Side-chain changes in a nanobody against ribonuclease VapC5

The target is ribonuclease VapC5 from Nocardia: MTEPDNSFRHQAGLLDTCVCIDLPLIEEAALPIELRISTVTLAELGLGTAMAATAEELAIRTERLLEFEHAFDALPFSSTAARRFTSMSKLVVAAKRNPKPRRMDLMIAAIASANDLPLFTRNPDDFKGLEALLTVVAV

The starting nanobody, numbered sequentially along its chain, is: QVQLVETGGGLVQPGGSLRLSCTASGFIFRSYLFTWYRQAPGKQRELVAVIILNNGNTNYTDSVRGRFTISRDNTKNMVYLQMNSLKPEDTAVYYCNVYGNDSWGQGTQVTVSS

Co-folded model of the target and the binder:
């Protein structure tokens, strides 16, 4: 137990892909007690293996993917997540922003919202304007 | 960085048991993934078992599921691999590591032979 007082930590939370990659750099006290990931994060990690430029990069990225696949029961992009994704996309467009370049990030956010989980991210500005649907925790 | 020391390997007969220990010194965050790997001569290193130190959740590659158990001792910062019902194909050097660390220990040799 690193923290005896639960009032400062979320009981569970969904990690975005950047948090998963940077996990060794993040203090435990900044993370939720129960770590969750999404199948979209597994897809992004898998894309990283396909995009590797060297044998060393491929080995590192493949080990990362396998570790996360084995460690977590990843949350899927469900029908409920698809409806949350639509609502979030409408908010982004209403704010005069284009949701297309950040489709994968919005899908992760939609999964978090569909499961009533806070989203843990290194890039909270990417989710600005979604507060009605999503709790965002910067790490 | 993190220093990893694997112990507990040895020679056993098929069907026997061994318990491997992994000591990680340096920084151990409770959110770290601790993974046991193994490498047989001429083969790539392969994942065997993983534990999330924060909550104790575990998983295994299919070839060891039901025979191997990864566990931790919260009081000693140690991670274990209990290996039961050992088979000749389990023969390998076993390594532990933590996610994000690219420095490997020397490993511990497990040899299963009749």
């Amino acid at each position: 137990m690193t923290e005896p007082d639960n009032s400062f930590r979320h009981q569970a939370g969904l990690l975005d892909t950047c948090v998963c990659i940077d996990l060794p750099l993040i203090e435990e006290a900044a993370l939720p007690i129960e770590l969750r990931i999404s199948t979209v994060t597994l897809a992004e990690l898998g894309l990283g293996t396909a995009m590797a430029a060297t044998a060393e990069e491929l080995a590192i990225r493949t080990e990362r993917l396998l570790e996360f696949e084995h460690a977590f029961d990843a949350l899927p992009f469900s029908s409920t997540a698809a409806r949350r994704f639509t609502s979030m996309s409408k908010l982004v467009v209403a704010a005069k922003r284009n949701p297309k370049p950040r489709r994968m990030d919005l899908m992760i956010a939609a999964i978090a919202s569909a499961n009533d989980l806070p989203l843990f991210t290194r890039n909270p500005d990417d989710f600005k304007g979604l507060e009605a649907l999503l709790t965002v925790v910067a790490v | 960085q993190v220093q990893l020391v694997e112990t507990g390997g040895g020679l056993v007969q098929p069907g026997g048991s061994l318990r491997l220990s992994c000591t990680a010194s340096g920084f151990i965050f409770r959110s770290y993934l601790f993974t046991w790997y193994r490498q047989a001569p001429g083969k790539q290193r392969e994942l065997v078992a993983v534990i999330i130190l924060n909550n104790g959740n575990t998983n295994y590659t299919d070839s060891v599921r039901g025979r191997f158990t990864i566990s931790r001792d919260n009081t000693k910062n140690m991670v274990y691999l209990q290996m039961n019902s050992l088979k000749p194909e389990d023969t390998a050097v076993y390594y532990c590591n933590v996610y994000g660390n690219d420095s490997w220990g020397q490993g511990t040799q497990v040899t299963v032979s009749s």

Nothing here is measured, and every structure and outcome is a computed prediction.

The first variant, Leu33Phe/Asn54Ser, ranks worse than the starting nanobody, which remains the template. In CDR1, Leu33 rests against target Phe68 and Phe72, and the larger ring also reaches Glu67 and Ala71. In CDR2, however, serine gives up the hydrogen bond from Asn54 to the backbone of target Ile33, and binder Ile52, Asn55 and Tyr99 lose contacts too. These losses may outweigh the added packing.

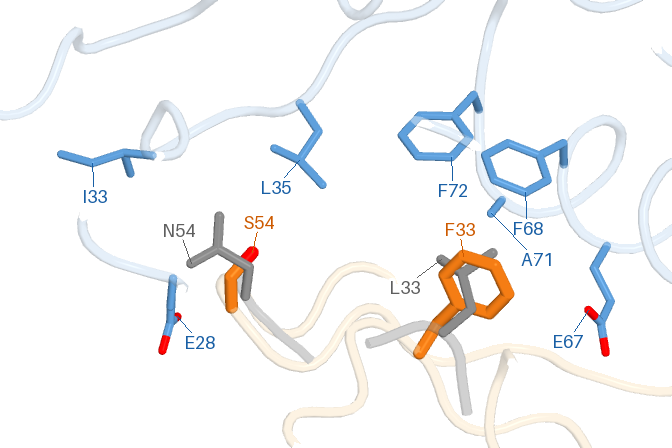
Leu33Phe/Asn54Ser near target Ile33, Phe68 and Phe72, with old side chains gray, new ones orange and target residues blue. Throughout, dashed lines are the polar contacts of just the one model drawn; the text goes by what most predictions agree on, which may be fewer bonds.

Leu33Ile/Asn57Arg is predicted to bind more tightly and becomes the template. Binder Ile33 keeps target Phe68 and trades Phe72 for Ala71. In CDR2, Asn57 only grazes target Glu34, whereas the longer arginine lies against Phe72 and hydrogen-bonds to the Ala71 backbone. That reach plausibly offsets a lost bond between binder Asn55 and target Glu34, though either change could carry the gain.

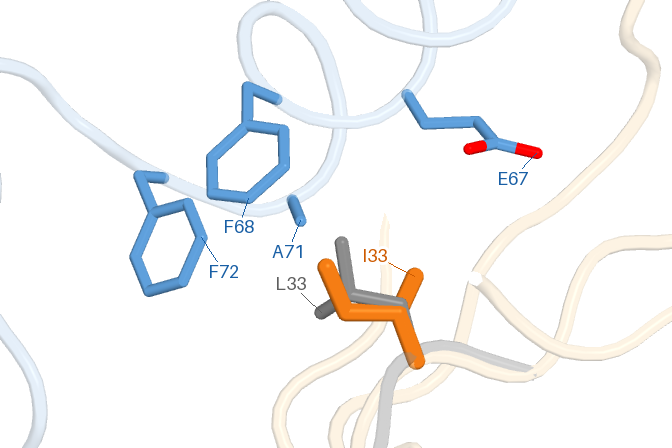
Leu33Ile beside target Phe68, Ala71 and Phe72.

Ser31Ala/Tyr99Asp comes out behind in the prediction. Binder position 31 makes no lasting contact either way. Tyr99, in CDR3, nestles among target Ile21, Leu23, Pro24, Arg64 and Phe68, hydrogen-bonding to Arg64 and the backbone of Cys20 and Ile21. Aspartate manages only contact with Pro24 and a bond from its own backbone to Arg64, and is probably too short and polar for this site.

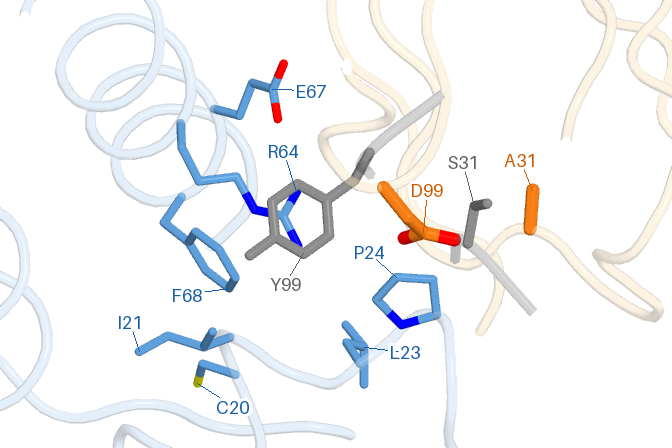
Ser31Ala/Tyr99Asp with target Cys20, Ile21, Pro24 and Arg64.

Tyr32Met/Arg57Glu ranks far worse. Tyr32, in CDR1, lies against target Leu23, Glu28 and Leu31 and hydrogen-bonds to the backbone of Ile26 and Glu28. Methionine, lacking both ring and hydroxyl, keeps none of this. Glu57 loses the arginine's contacts and brings a negative charge near target Glu34, where repulsion is likely.

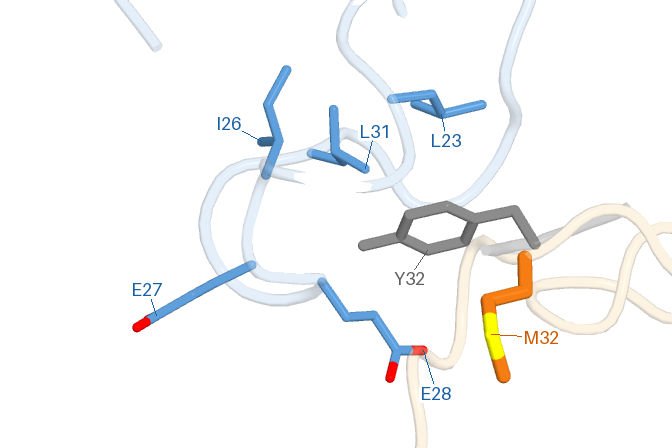
Tyr32Met beside target Leu23, Ile26, Glu28 and Leu31.

With Ile33Thr/Asn55Asp, the nanobody is predicted to bind far more weakly. In the template, Ile33 meets target Phe68 and Ala71, while Asn55 in CDR2 has no stable partner. The variant cannot be placed reliably, so its contacts are unknown. A hydroxyl facing that nonpolar patch could be costly, as could the added negative charge.

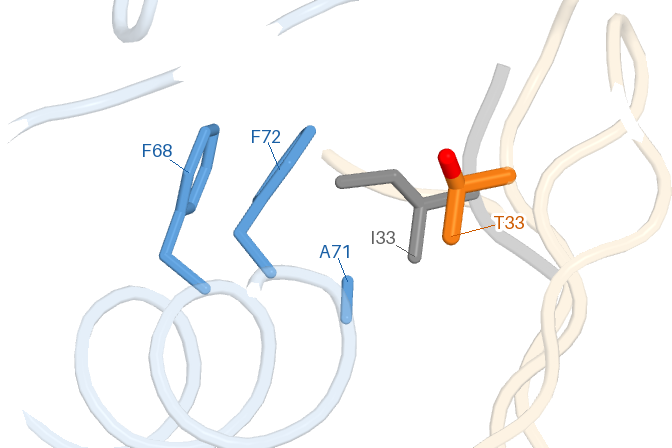
Ile33Thr, overlaid on the template's pose, near target Phe68, Ala71 and Phe72.

Ile28Thr/Ser31Leu comes out ahead in the prediction and is carried forward. Neither CDR1 position holds on to the target before or after. Elsewhere, binder Phe29 gains contact with target Pro24, and Tyr99 loses its hydrogen bond to target Arg64. The loop may settle differently, but the contacts do not clearly explain the gain.

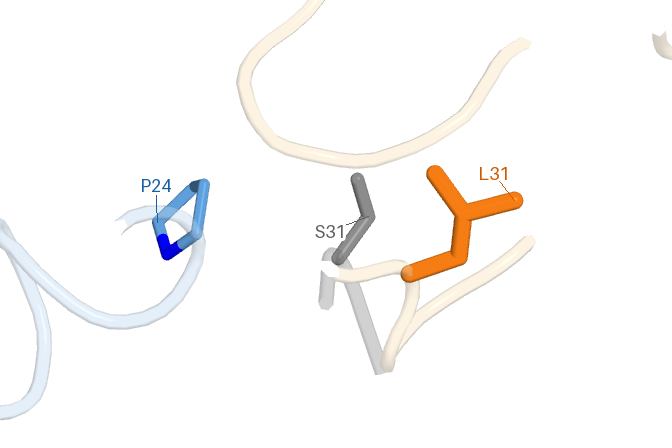
Ser31Leu shown with target Pro24.

Tyr32Asn/Tyr99Trp ranks far worse than this new template. Asn32 touches target Leu23 and bonds to its backbone, but no longer reaches Ile26, Glu28 or Leu31. Trp99 keeps the tyrosine's packing and adds target Glu67, yet loses the backbone bonds to Cys20 and Ile21. Binder Phe29 and Arg30 also let go of target Pro24. The tyrosine hydroxyls may supply something that bulk cannot.

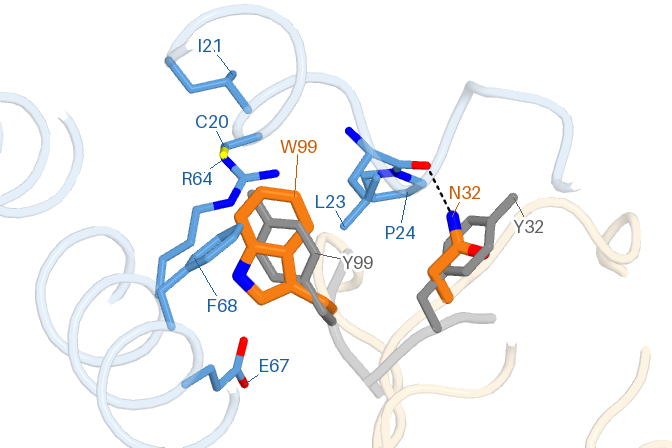
Tyr32Asn/Tyr99Trp among target Cys20, Ile21, Leu23, Pro24 and Phe68.

Arg30Ile/Ile52Tyr falls far behind in the prediction. Arg30, in CDR1, forms a salt bridge with target Glu27, and Ile52, in CDR2, sits on target Ala71 and Phe72. No dependable arrangement emerges for the variant. Isoleucine cannot form the bridge and tyrosine may crowd the target helix, but their effects cannot be separated.

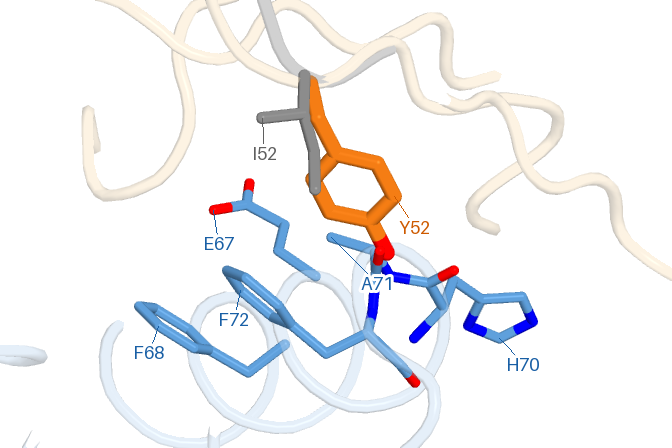
Ile52Tyr, superimposed on the template's pose, near target His70, Ala71 and Phe72.

At the same positions, Arg30Lys/Ile52Leu ranks better and becomes the template. Lys30 preserves the salt bridge to target Glu27 and the main-chain bond to Pro24, while Leu52 keeps target Phe72 but leaves Ala71. Binder Ile33 picks up Ala71, framework Tyr37 gains target Glu63, and Tyr99 recovers its bond to target Arg64, although framework Leu47 leaves Glu67. Similar chemistry in a different shape seems to let the neighbours fit better.

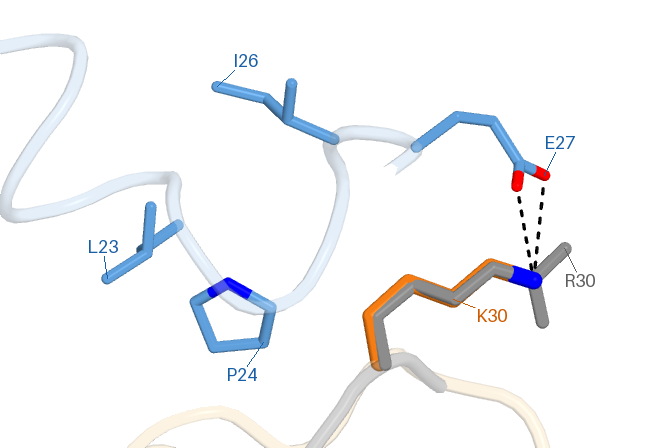
Arg30Lys beside target Pro24 and Glu27.

Asn54Lys/Arg57Tyr ranks about the same, so the template stays. Lys54 exchanges the backbone bond to target Ile33 for a salt bridge with Glu28, but also approaches the positive target Arg9. Tyr57 touches target Ala71 without the arginine's Phe72 contact or its backbone bonds to His70 and Ala71. Gains and losses appear to cancel.

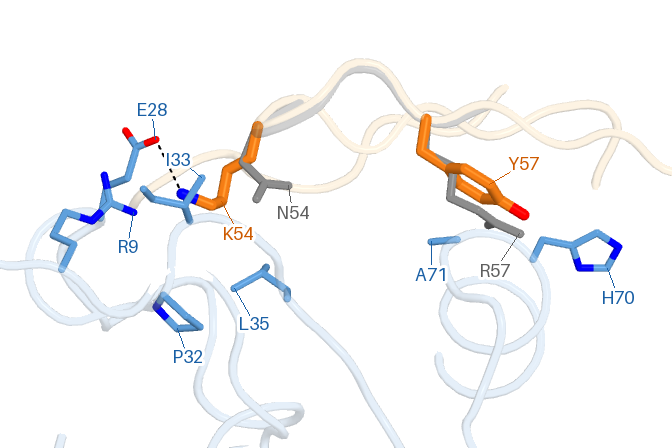
Asn54Lys/Arg57Tyr with target Arg9, Glu28, Ile33 and Ala71.

Asn59His/Tyr99Arg is predicted to bind far more weakly. In CDR2, His59 still leans on target His70 but lacks the asparagine's bond to its backbone. Arg99 gains a salt bridge with target Glu67 while abandoning Cys20, Ile21, Leu23 and Pro24. The new charge pair apparently cannot repay the lost packing and hydrogen bonds.

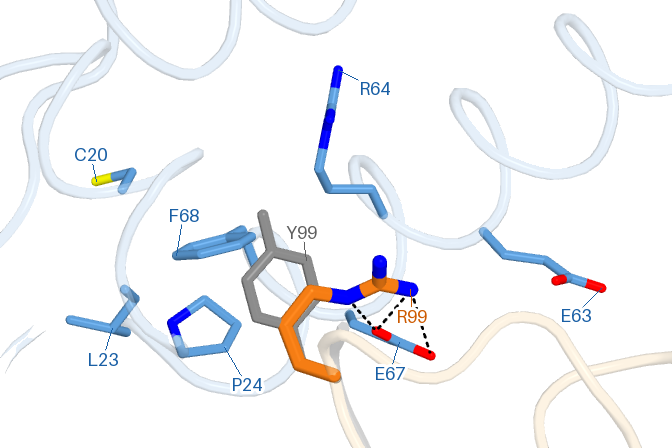
Tyr99Arg among target Cys20, Leu23, Pro24, Arg64 and Glu67.

Phe29Pro/Leu52Pro ranks worse. Pro29 keeps the CDR1 contact with target Pro24, and position 52 shifts from target Phe72 to Ala71. Binder Asn54 leaves target Ile33 and Leu35 for Glu28, and Arg57 gains a salt bridge with target Asp73. Proline restricts the backbone, so an unfavorable reshaping of CDR2 is one possible cause.

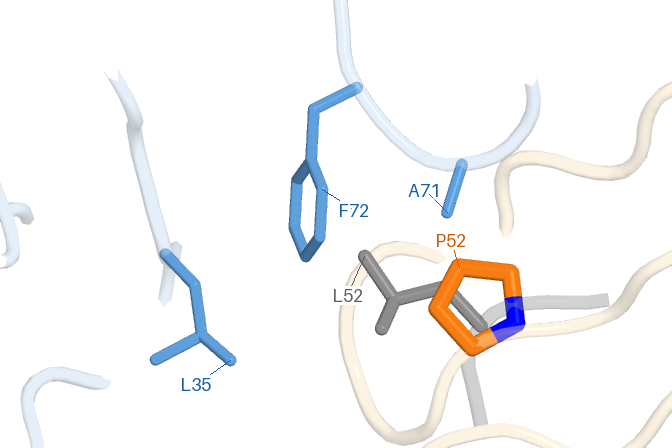
Leu52Pro near target Leu35, Ala71 and Phe72.

The prediction puts Ile33Thr/Asn59Leu far behind the template. The nanobody docks differently, with Thr33 hydrogen-bonding to target Glu67 instead of covering Phe68 and Ala71. Leu59, which has no side-chain amide, loses hold of target His70. Both variants containing Thr33 fare badly, suggesting a preference for a nonpolar residue there, though neither isolates it.

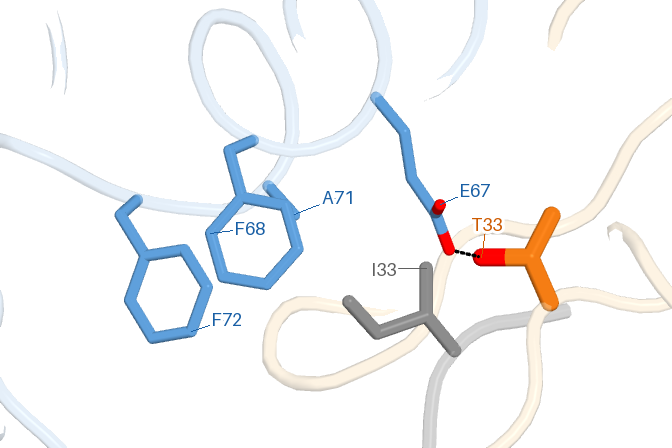
Ile33Thr with target Glu67, Phe68 and Ala71.

Tyr32Arg/Asn54Ser is predicted to bind more weakly. Arg32 keeps none of the tyrosine's contacts, and neighbouring Phe29 and Lys30 detach from target Pro24. Ser54 merely brushes target Ile33, losing the bond to its backbone and the contact with Leu35. The tyrosine may help seat CDR1, but serine could share the blame.

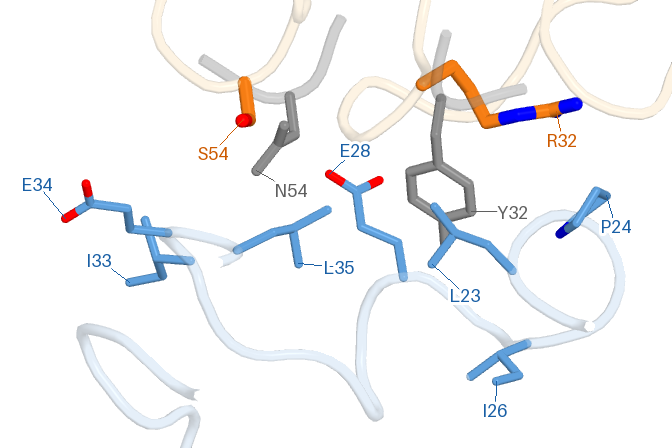
Tyr32Arg/Asn54Ser with target Leu23, Pro24, Glu28, Ile33 and Leu35.

Thr35Tyr/Val50Tyr ranks far worse. In the template, Thr35 of CDR1 touches target Glu67, and Val50 of CDR2 fits against target His70 and Ala71. The variant's placement is too uncertain to read contacts from. There may be too little room against this helix for one or both rings.

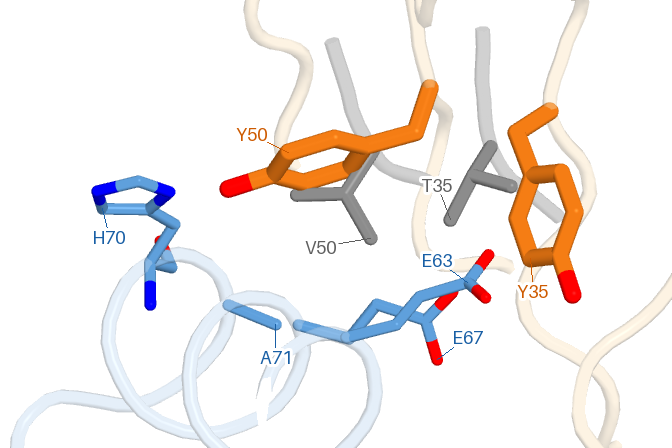
Thr35Tyr/Val50Tyr near target Glu63, Glu67, His70 and Ala71.

Lys30Tyr/Asn54Tyr comes out about level in the prediction and is not kept. Tyr30 gives up the salt bridge but retains the main-chain bond to target Pro24 and spreads across Pro24 to Glu27. Tyr54 stays against target Leu35 and bonds to its backbone in place of that of Ile33. Broader packing may compensate for the missing charge.

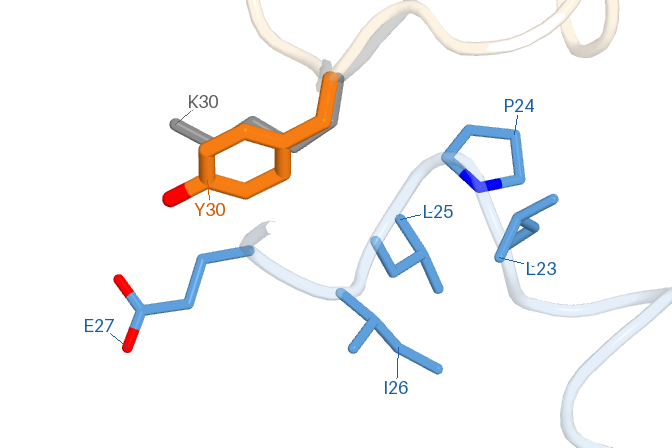
Lys30Tyr along target Pro24, Leu25, Ile26 and Glu27.

With Arg57Lys/Asn59Gln, predicted binding is far weaker. Lys57 only skims target Ala71 and Asp73, losing the arginine's packing and backbone bonds. The longer Gln59 still touches target His70 but no longer bonds to it, and binder Phe29 and Lys30 lose target Pro24. Charge and amide are conserved, so exact hydrogen-bond geometry probably matters here.

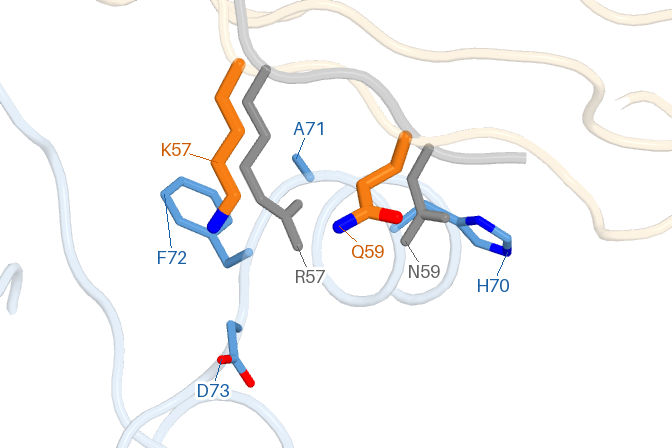
Arg57Lys/Asn59Gln beside target His70, Ala71, Phe72 and Asp73.

The best design carries Ile28Thr/Arg30Lys/Ser31Leu/Leu33Ile/Ile52Leu/Asn57Arg. It ranks far better than the start, and its interface is predicted with confidence. Its sequence is: QVQLVETGGGLVQPGGSLRLSCTASGFTFKLYIFTWYRQAPGKQRELVAVILLNNGRTNYTDSVRGRFTISRDNTKNMVYLQMNSLKPEDTAVYYCNVYGNDSWGQGTQVTVSS

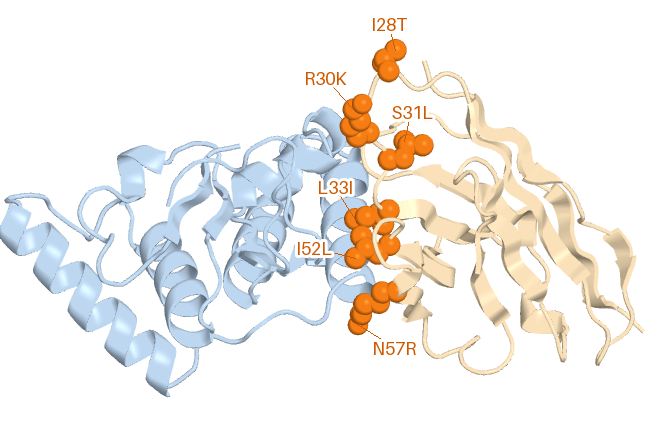
The final complex, with the target pale blue, the binder pale orange and side chains that differ from the start as orange spheres.

The predictions favor a binder that covers this target's nonpolar patches while hydrogen-bonding to its exposed backbone, although paired changes make each position's preference an inference. Tyrosine suits binder position 32, facing target Leu23, Ile26 and Glu28, and position 99, facing target Cys20, Ile21, Arg64 and Phe68. Binder Arg57 and Asn59 supply bonds to the target backbone at His70 and Ala71. Aliphatic residues at binder positions 33, 50 and 52 fit the helix around target Phe68, Ala71 and Phe72, while framework Tyr37 and Arg45 meet target Glu67 and Glu63. Binder positions 30 and 54 look more tolerant, with lysine and asparagine doing about as well as a pair of tyrosines.

The predictions disfavor replacing binder Tyr32, Tyr99 or Asn59, even with related side chains. They also count against designs with threonine or phenylalanine at binder position 33, large rings at 35, 50 or 52, prolines at 29 and 52, serine at 54, or a negative charge at 57.